Designing a nanobody against a Paenibacillaceae glyoxalase family protein

The target is a glyoxalase/bleomycin resistance/extradiol dioxygenase family protein from Paenibacillaceae.

Target sequence: MAEFYPMPMFVKLNVRDLEKSVKWYREAVGFEAVFVMQGMAHLRGAKYQDVMLLAGGAADEEKGIGVVINFSTDDIESLADQARNAKAEIVEGPVIRPWNAKELVIQDIDGYIITFSAPIDIHKKFDEAIDGIR

Starting nanobody, numbered sequentially along the chain: QVQLVESGGGSVQAGGSLRLSCAASGYTSSIRNVAWFRQAPGKGDERVAVIHTYIGGTNYADSVKGRFTISQDNAKNTVYLQMNSLKPEDTALYYCASKRYGGGPDDYDNWGQGTQVTVSS

Structure prediction before any mutation:
Amino acid sequence: MAEFYPMPMFVKLNVRDLEKSVKWYREAVGFEAVFVMQGMAHLRGAKYQDVMLLAGGAADEEKGIGVVINFSTDDIESLADQARNAKAEIVEGPVIRPWNAKELVIQDIDGYIITFSAPIDIHKKFDEAIDGIR
Amino acid sequence: QVQLVESGGGSVQAGGSLRLSCAASGYTSSIRNVAWFRQAPGKGDERVAVIHTYIGGTNYADSVKGRFTISQDNAKNTVYLQMNSLKPEDTALYYCASKRYGGGPDDYDNWGQGTQVTVSS
């Protein structure tokens, strides 16, 4: 019997060039197209890590302001190597943060910012991790 | 249109320090990345540092890590390169560049004219 799982939240991003963005997400950060239709590509990196790319909007429209997309990873060093090999713009990291995380911050070809984070101590709960900084 | 003007170059002995400035004018709100490049005699261009003007993240070439620091003052629309422990190999024309979109390290669309840095042994 199939169990119902609510669909995890995902983002929809307007991109300047759908084909180039699909390629970039695959090569730089390992997101694969789950399905593609005219003007849209639905990508998945890992379970519950979906991004939808939408063609359209003005070519000179500002993108990547006011939002940072966060995903978890279990191997941030391998992801950093993949991004470097794809010549992606690594904005910062891998870098240790005070909230029990190592983070890698990458800029996509439209300017959207994606942060990947891996826990430093996998046994530490979120509230414990932030007690020392609140 | 964005204009970039570098300053702060000059001559210094090995082990010394210099601070370069990259002043931006024009449509500066569109800038997302500012980077410092250098071109040594007989060499191709090397990006030595980059800063994301909105989130403040930085990245450095291995050749300058620990010696160079990129920073910004958004109130002045200026990006700085602090260069410490300078070596003769750092002698180059240093220039800044900016981009609006995040493509890759090679996608800069505005370039300054450059400022010469000479490090004597």

All structures and outcomes here come from computation, and none reflects a measured affinity.

What does N59->V + G102->L, in the nanobody's CDR2 and CDR3, do to the starting design?

Result: The modelled interaction gets much weaker, with no reliable binding arrangement. N59 originally hydrogen-bonds to the backbone of target I90, while G102 skirts target Q107, D108, I109 and G111. Valine cannot make that side-chain bond and leucine may crowd the surface, so either could be responsible.

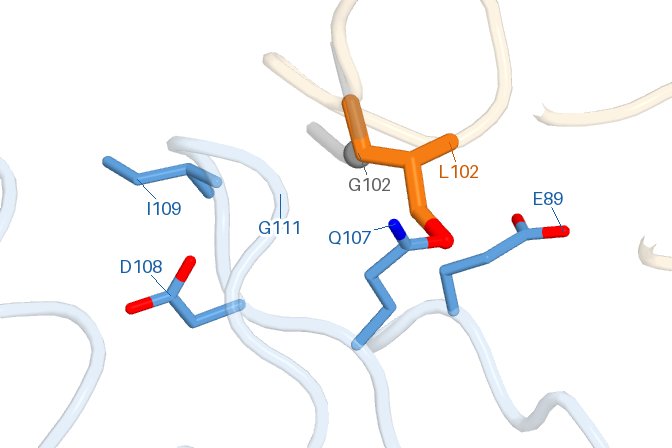
G102->L with target Q107, D108, I109 and G111, showing the old side chain in gray, the new one in orange and target residues in blue. Each close-up shows one of several predicted models, with close polar atoms joined by dashes; the description keeps to bonds found in a majority of the models.

With the start still the working design, how does S29->G + G57->N fare in CDR1 and CDR2?

Result: This candidate is predicted to bind far more weakly and finds no dependable position. S29 only grazes target E62, and G57 only grazes target V91 and E92. Such light contacts do not explain the loss, though exchanging glycines could alter either loop's shape.

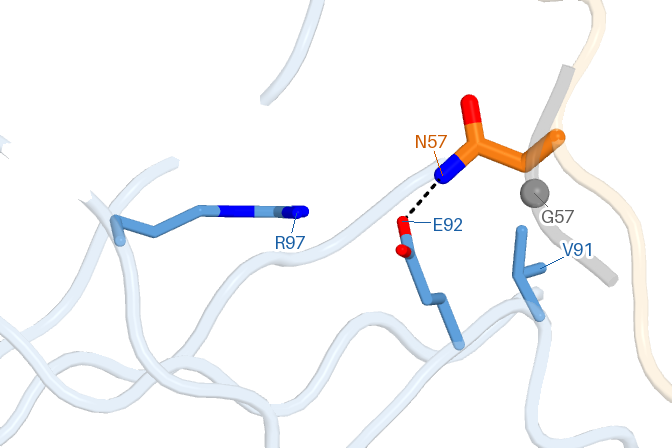
G57->N with target V91, E92 and R97.

What happens with I55->V in CDR2?

Result: The modelled interface deteriorates sharply, leaving the placement uncertain. I55 rests against target V91 and I113, a hydrophobic pair from a loop and a strand. Valine is one carbon smaller and may leave this patch poorly filled.

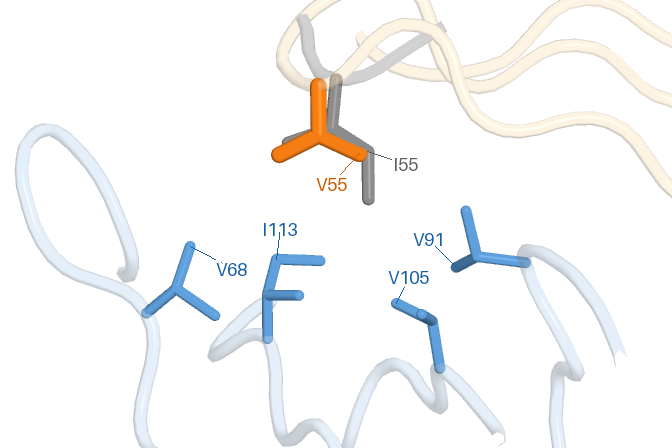
I55->V with target V68, V91, V105 and I113.

How does T58->N in CDR2 compare?

Result: Predicted binding is much weaker, and no convincing complex emerges. T58 hydrogen-bonds to target V91, backbone to backbone. Asparagine could in principle do the same, so the contact leaves this result unexplained.

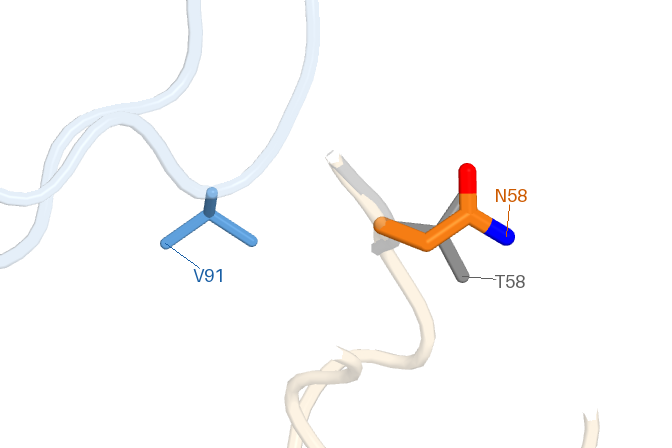
T58->N with target V91.

What about T58->S + Y101->F, in CDR2 and CDR3?

Result: The modelled interaction is essentially unchanged, and the start remains the working design. S58 keeps the backbone bond to target V91, and F101 lies against target R16 as tyrosine did. Aromatic rings suit arginine's flat, charged end, and the hydroxyl appears dispensable here.

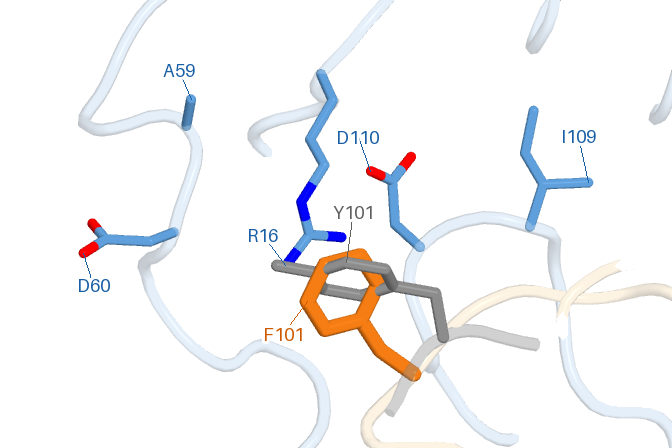
Y101->F with target R16, I109 and D110.

What follows from G103->R in CDR3?

Result: The modelled interface deteriorates greatly, and the nanobody has no well-defined placement. G103 lies close to target W24, K87, E89, D108 and I109. Although the nearby acids might attract arginine, there may be no room for it, or the loop may need glycine's flexibility.

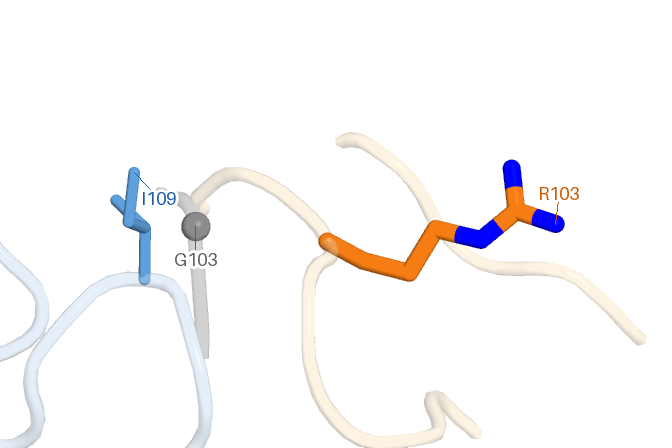
G103->R with target I109.

How does S30->G + T58->S, in CDR1 and CDR2, perform?

Result: The pair is predicted to bind much more weakly, without a trustworthy arrangement. S30 has only marginal contact with target E62, and T58 supplies the backbone bond to target V91. Since S58 is tolerated alongside F101, suspicion falls on glycine loosening CDR1, but that substitution is not tested alone.

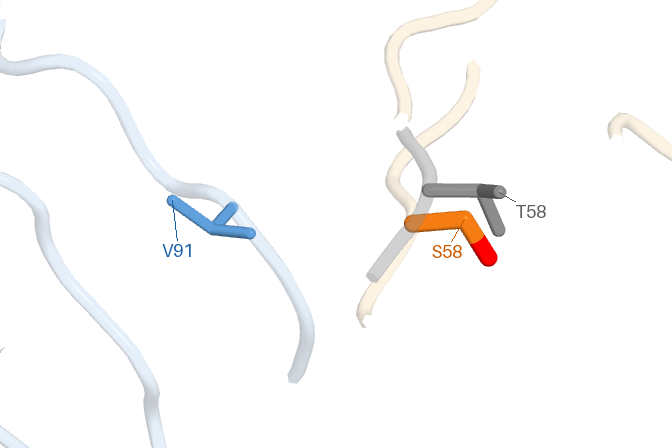
T58->S with target V91.

What is the effect of K99->Y in CDR3?

Result: The modelled interaction weakens greatly, and the docking becomes uncertain. K99 lies along target E89 and forms a salt bridge with it, as does the nanobody's framework residue R47. Neutral tyrosine cannot replace that charge pairing, which probably accounts for the loss.

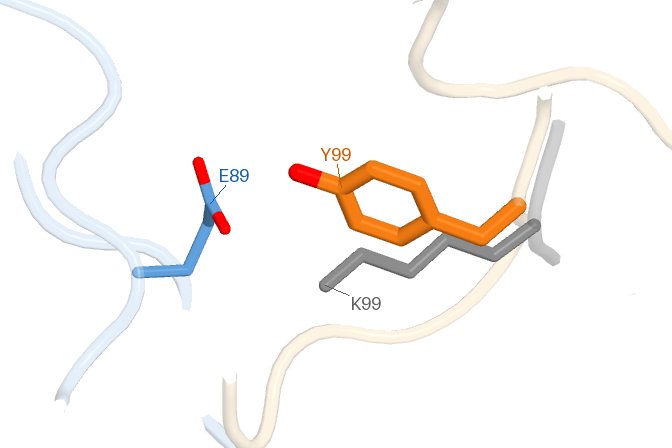
K99->Y with target E89.

Where does S30->H + P105->A, in CDR1 and CDR3, lead?

Result: The modelled interface improves, and this candidate becomes the working design. S30 brushed target E62, while H30 makes no consistent contact. P105 only skimmed target K87 and E89, but A105 forms a backbone-to-backbone hydrogen bond with K87. Elsewhere in CDR3, R100 gains a salt bridge to target E62, Y101 settles against target D110, and the G102 backbone bonds to target Q107.

Alanine has the backbone NH that proline lacks, and may also let the loop seat differently. That is plausible, but neither substitution is isolated, so the credit stays with the pair.

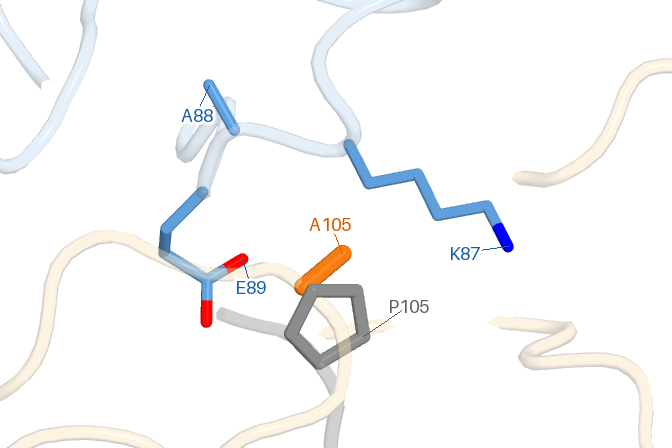
P105->A with target K87, A88 and E89.

On this working design, what does N59->F do in CDR2?

Result: The candidate is predicted to bind more weakly. The hydrogen bond from N59 to the backbone of target I90 gives way to nonpolar contact with the same residue. The ring apparently cannot make up for a polar partner to that backbone.

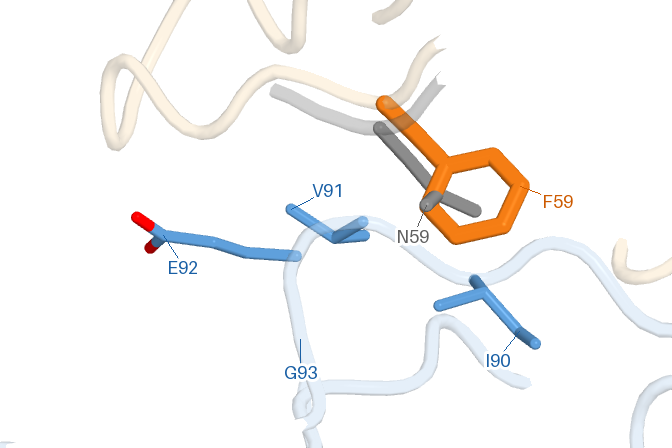
N59->F with target I90, V91, E92 and G93.

How does Y101->I + Y108->E in CDR3 turn out?

Result: The modelled interaction gets far weaker, with no credible bound arrangement. In the working design, Y101 hydrogen-bonds to target R16 and lies against R16 and D110, while Y108 hydrogen-bonds to target E89. Isoleucine lacks the flat ring, and glutamate could repel E89, but the two effects cannot be separated.

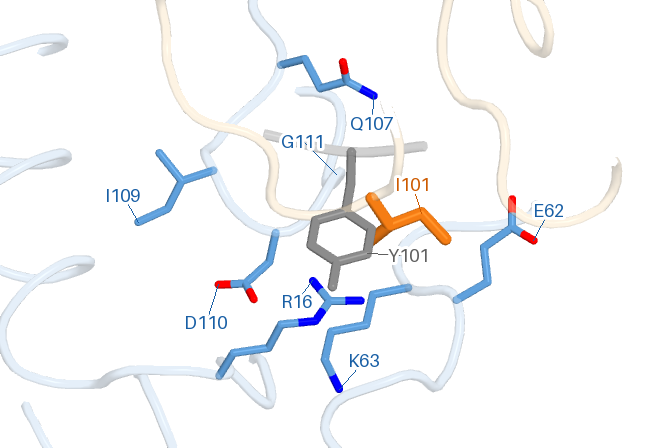
Y101->I with target R16, K63, I109 and D110.

What comes of N33->S + H52->M, in CDR1 and CDR2?

Result: Predicted binding falls steeply, and the complex is no longer reliably modelled. N33 and H52 both hydrogen-bond to the target's strand residue Q107, and H52 also covers target V91 and I113. Serine is shorter and methionine is a poor hydrogen-bond partner, so Q107 may lose both bonds.

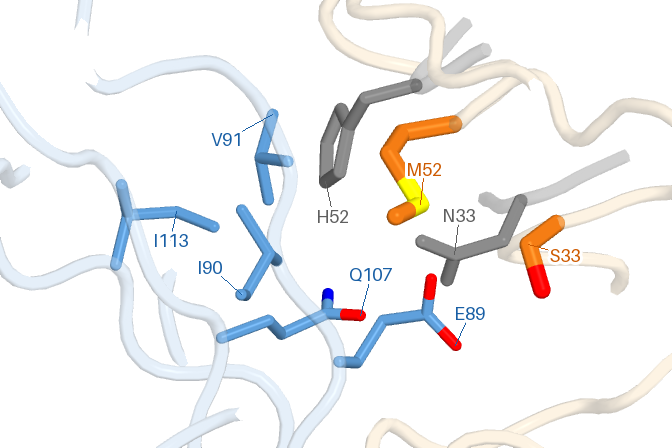
N33->S + H52->M with target V91, Q107 and I113.

What does Y108->L in CDR3 do on its own?

Result: The modelled interface deteriorates severely, and the placement becomes doubtful. Leucine cannot reproduce the hydrogen bond from Y108 to target E89. No negative charge is added this time, which suggests that tyrosine's hydroxyl, its ring or both matter in themselves.

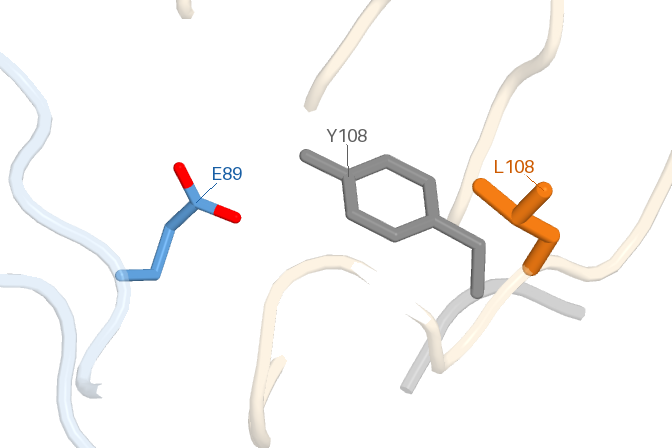
Y108->L with target E89.

How does T58->L in CDR2 fare?

Result: Predicted binding stays about level, and the working design is retained. L58 preserves the backbone bond that threonine makes with target V91. This position seems to contribute mainly through its main chain, although the earlier loss with asparagine warns against assuming that any residue fits.

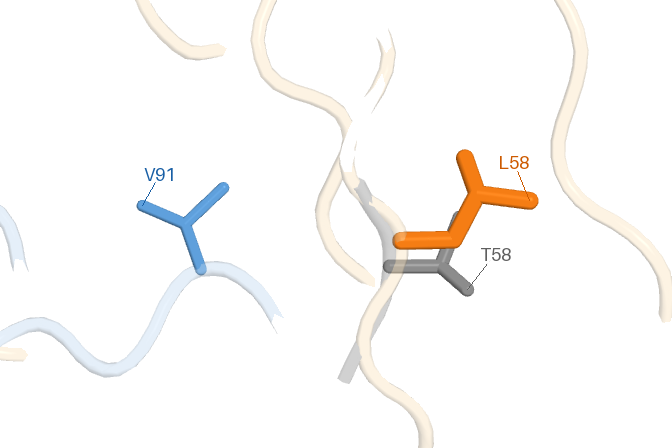
T58->L with target V91.

What happens with G104->Y in CDR3?

Result: The modelled interaction gets stronger, and Y104 joins H30 and A105 in the working design. Glycine only brushed target W24, K87, A88 and E89, whereas tyrosine rests against W24, on a target helix. This aromatic contact seems to outweigh the loss of the hydrogen bond from nanobody Y101 to target R16.

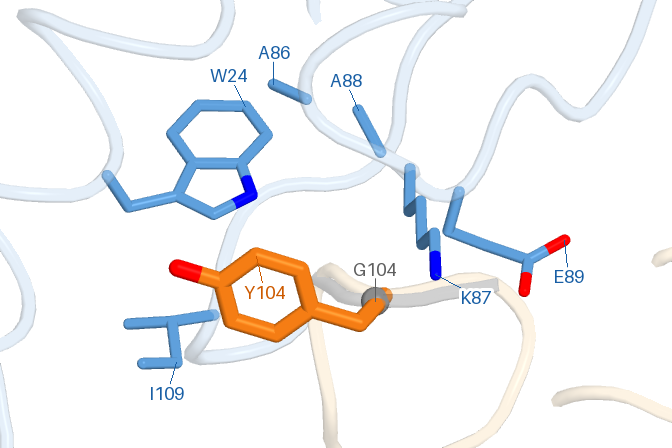
G104->Y with target W24, K87, A88 and E89.

What does Y104->V then do at the same position?

Result: The nanobody is predicted to bind far more weakly, so tyrosine stays. Valine loses the contact with target W24 and only grazes target K87 and E89. Nanobody Y108 also loses its bond to E89, although Y54 gains one to the backbone of target G66. Valine may be too short to reach W24 while lacking glycine's flexibility.

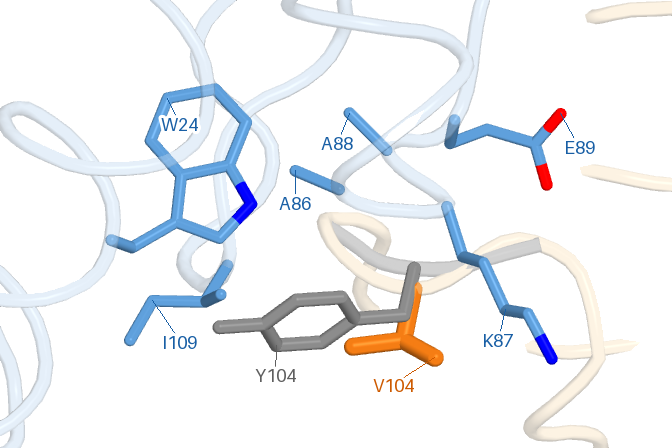
Y104->V with target W24, K87, A88 and E89.

What is the outcome of N33->K in CDR1?

Result: The modelled interface deteriorates. Lysine trades the hydrogen bond to target Q107 for close contact and a salt bridge with target E89. Nanobody H30 gains contacts with target E62, and R32 bonds to the backbone of target G111. However, CDR2 residues H52 and I55 lose contact with target I113, and T58 loses its bond to target V91. The added charge pair seems to come at the cost of seating CDR2.

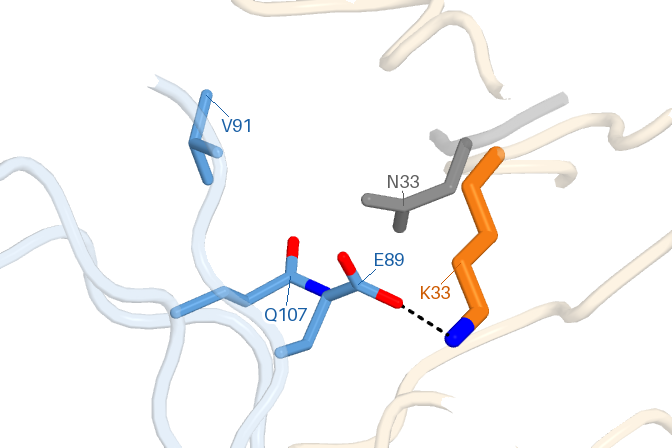
N33->K with target E89, V91 and Q107.

The best design overall carries S30->H + G104->Y + P105->A. It has a confidently modelled interface and is predicted to bind far more tightly than the start.

Final sequence: QVQLVESGGGSVQAGGSLRLSCAASGYTSHIRNVAWFRQAPGKGDERVAVIHTYIGGTNYADSVKGRFTISQDNAKNTVYLQMNSLKPEDTALYYCASKRYGGYADDYDNWGQGTQVTVSS

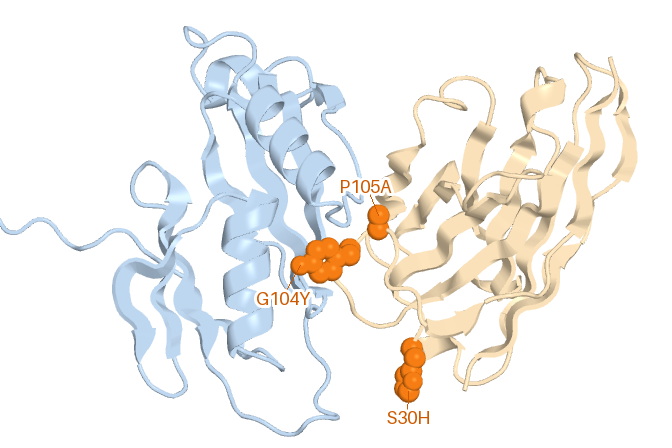
The final complex, with the target in pale blue, the nanobody in pale orange and side chains that differ from the start as orange spheres.

So what does this target want from a binder? The predictions favor positive and hydrogen-bonding partners for target E89, supplied by nanobody R47, K99 and Y108. They favor a full-sized hydrophobic I55 against target V91 and I113, the polar pair N33 and H52 at target Q107, and N59 at the backbone of target I90. Nanobody R32 and R100 also pair with target E62, though neither is varied.

In CDR3, the predictions favor an aromatic ring at 101 against target R16 and tyrosine at 104 against target W24. They also favor keeping G103, and probably G102, whose backbones bond to the target in the final model. A105 adds a backbone bond to target K87 and is supported together with H30. Position 58 bonds through its backbone and accepts threonine, leucine and, in one pairing, serine.

The predictions argue against shortening I55, placing asparagine at 58, arginine at 103 or valine at 104, and removing the partners of target E89. They also discourage trading an established hydrogen bond for a new contact, as with phenylalanine at 59 or lysine at 33.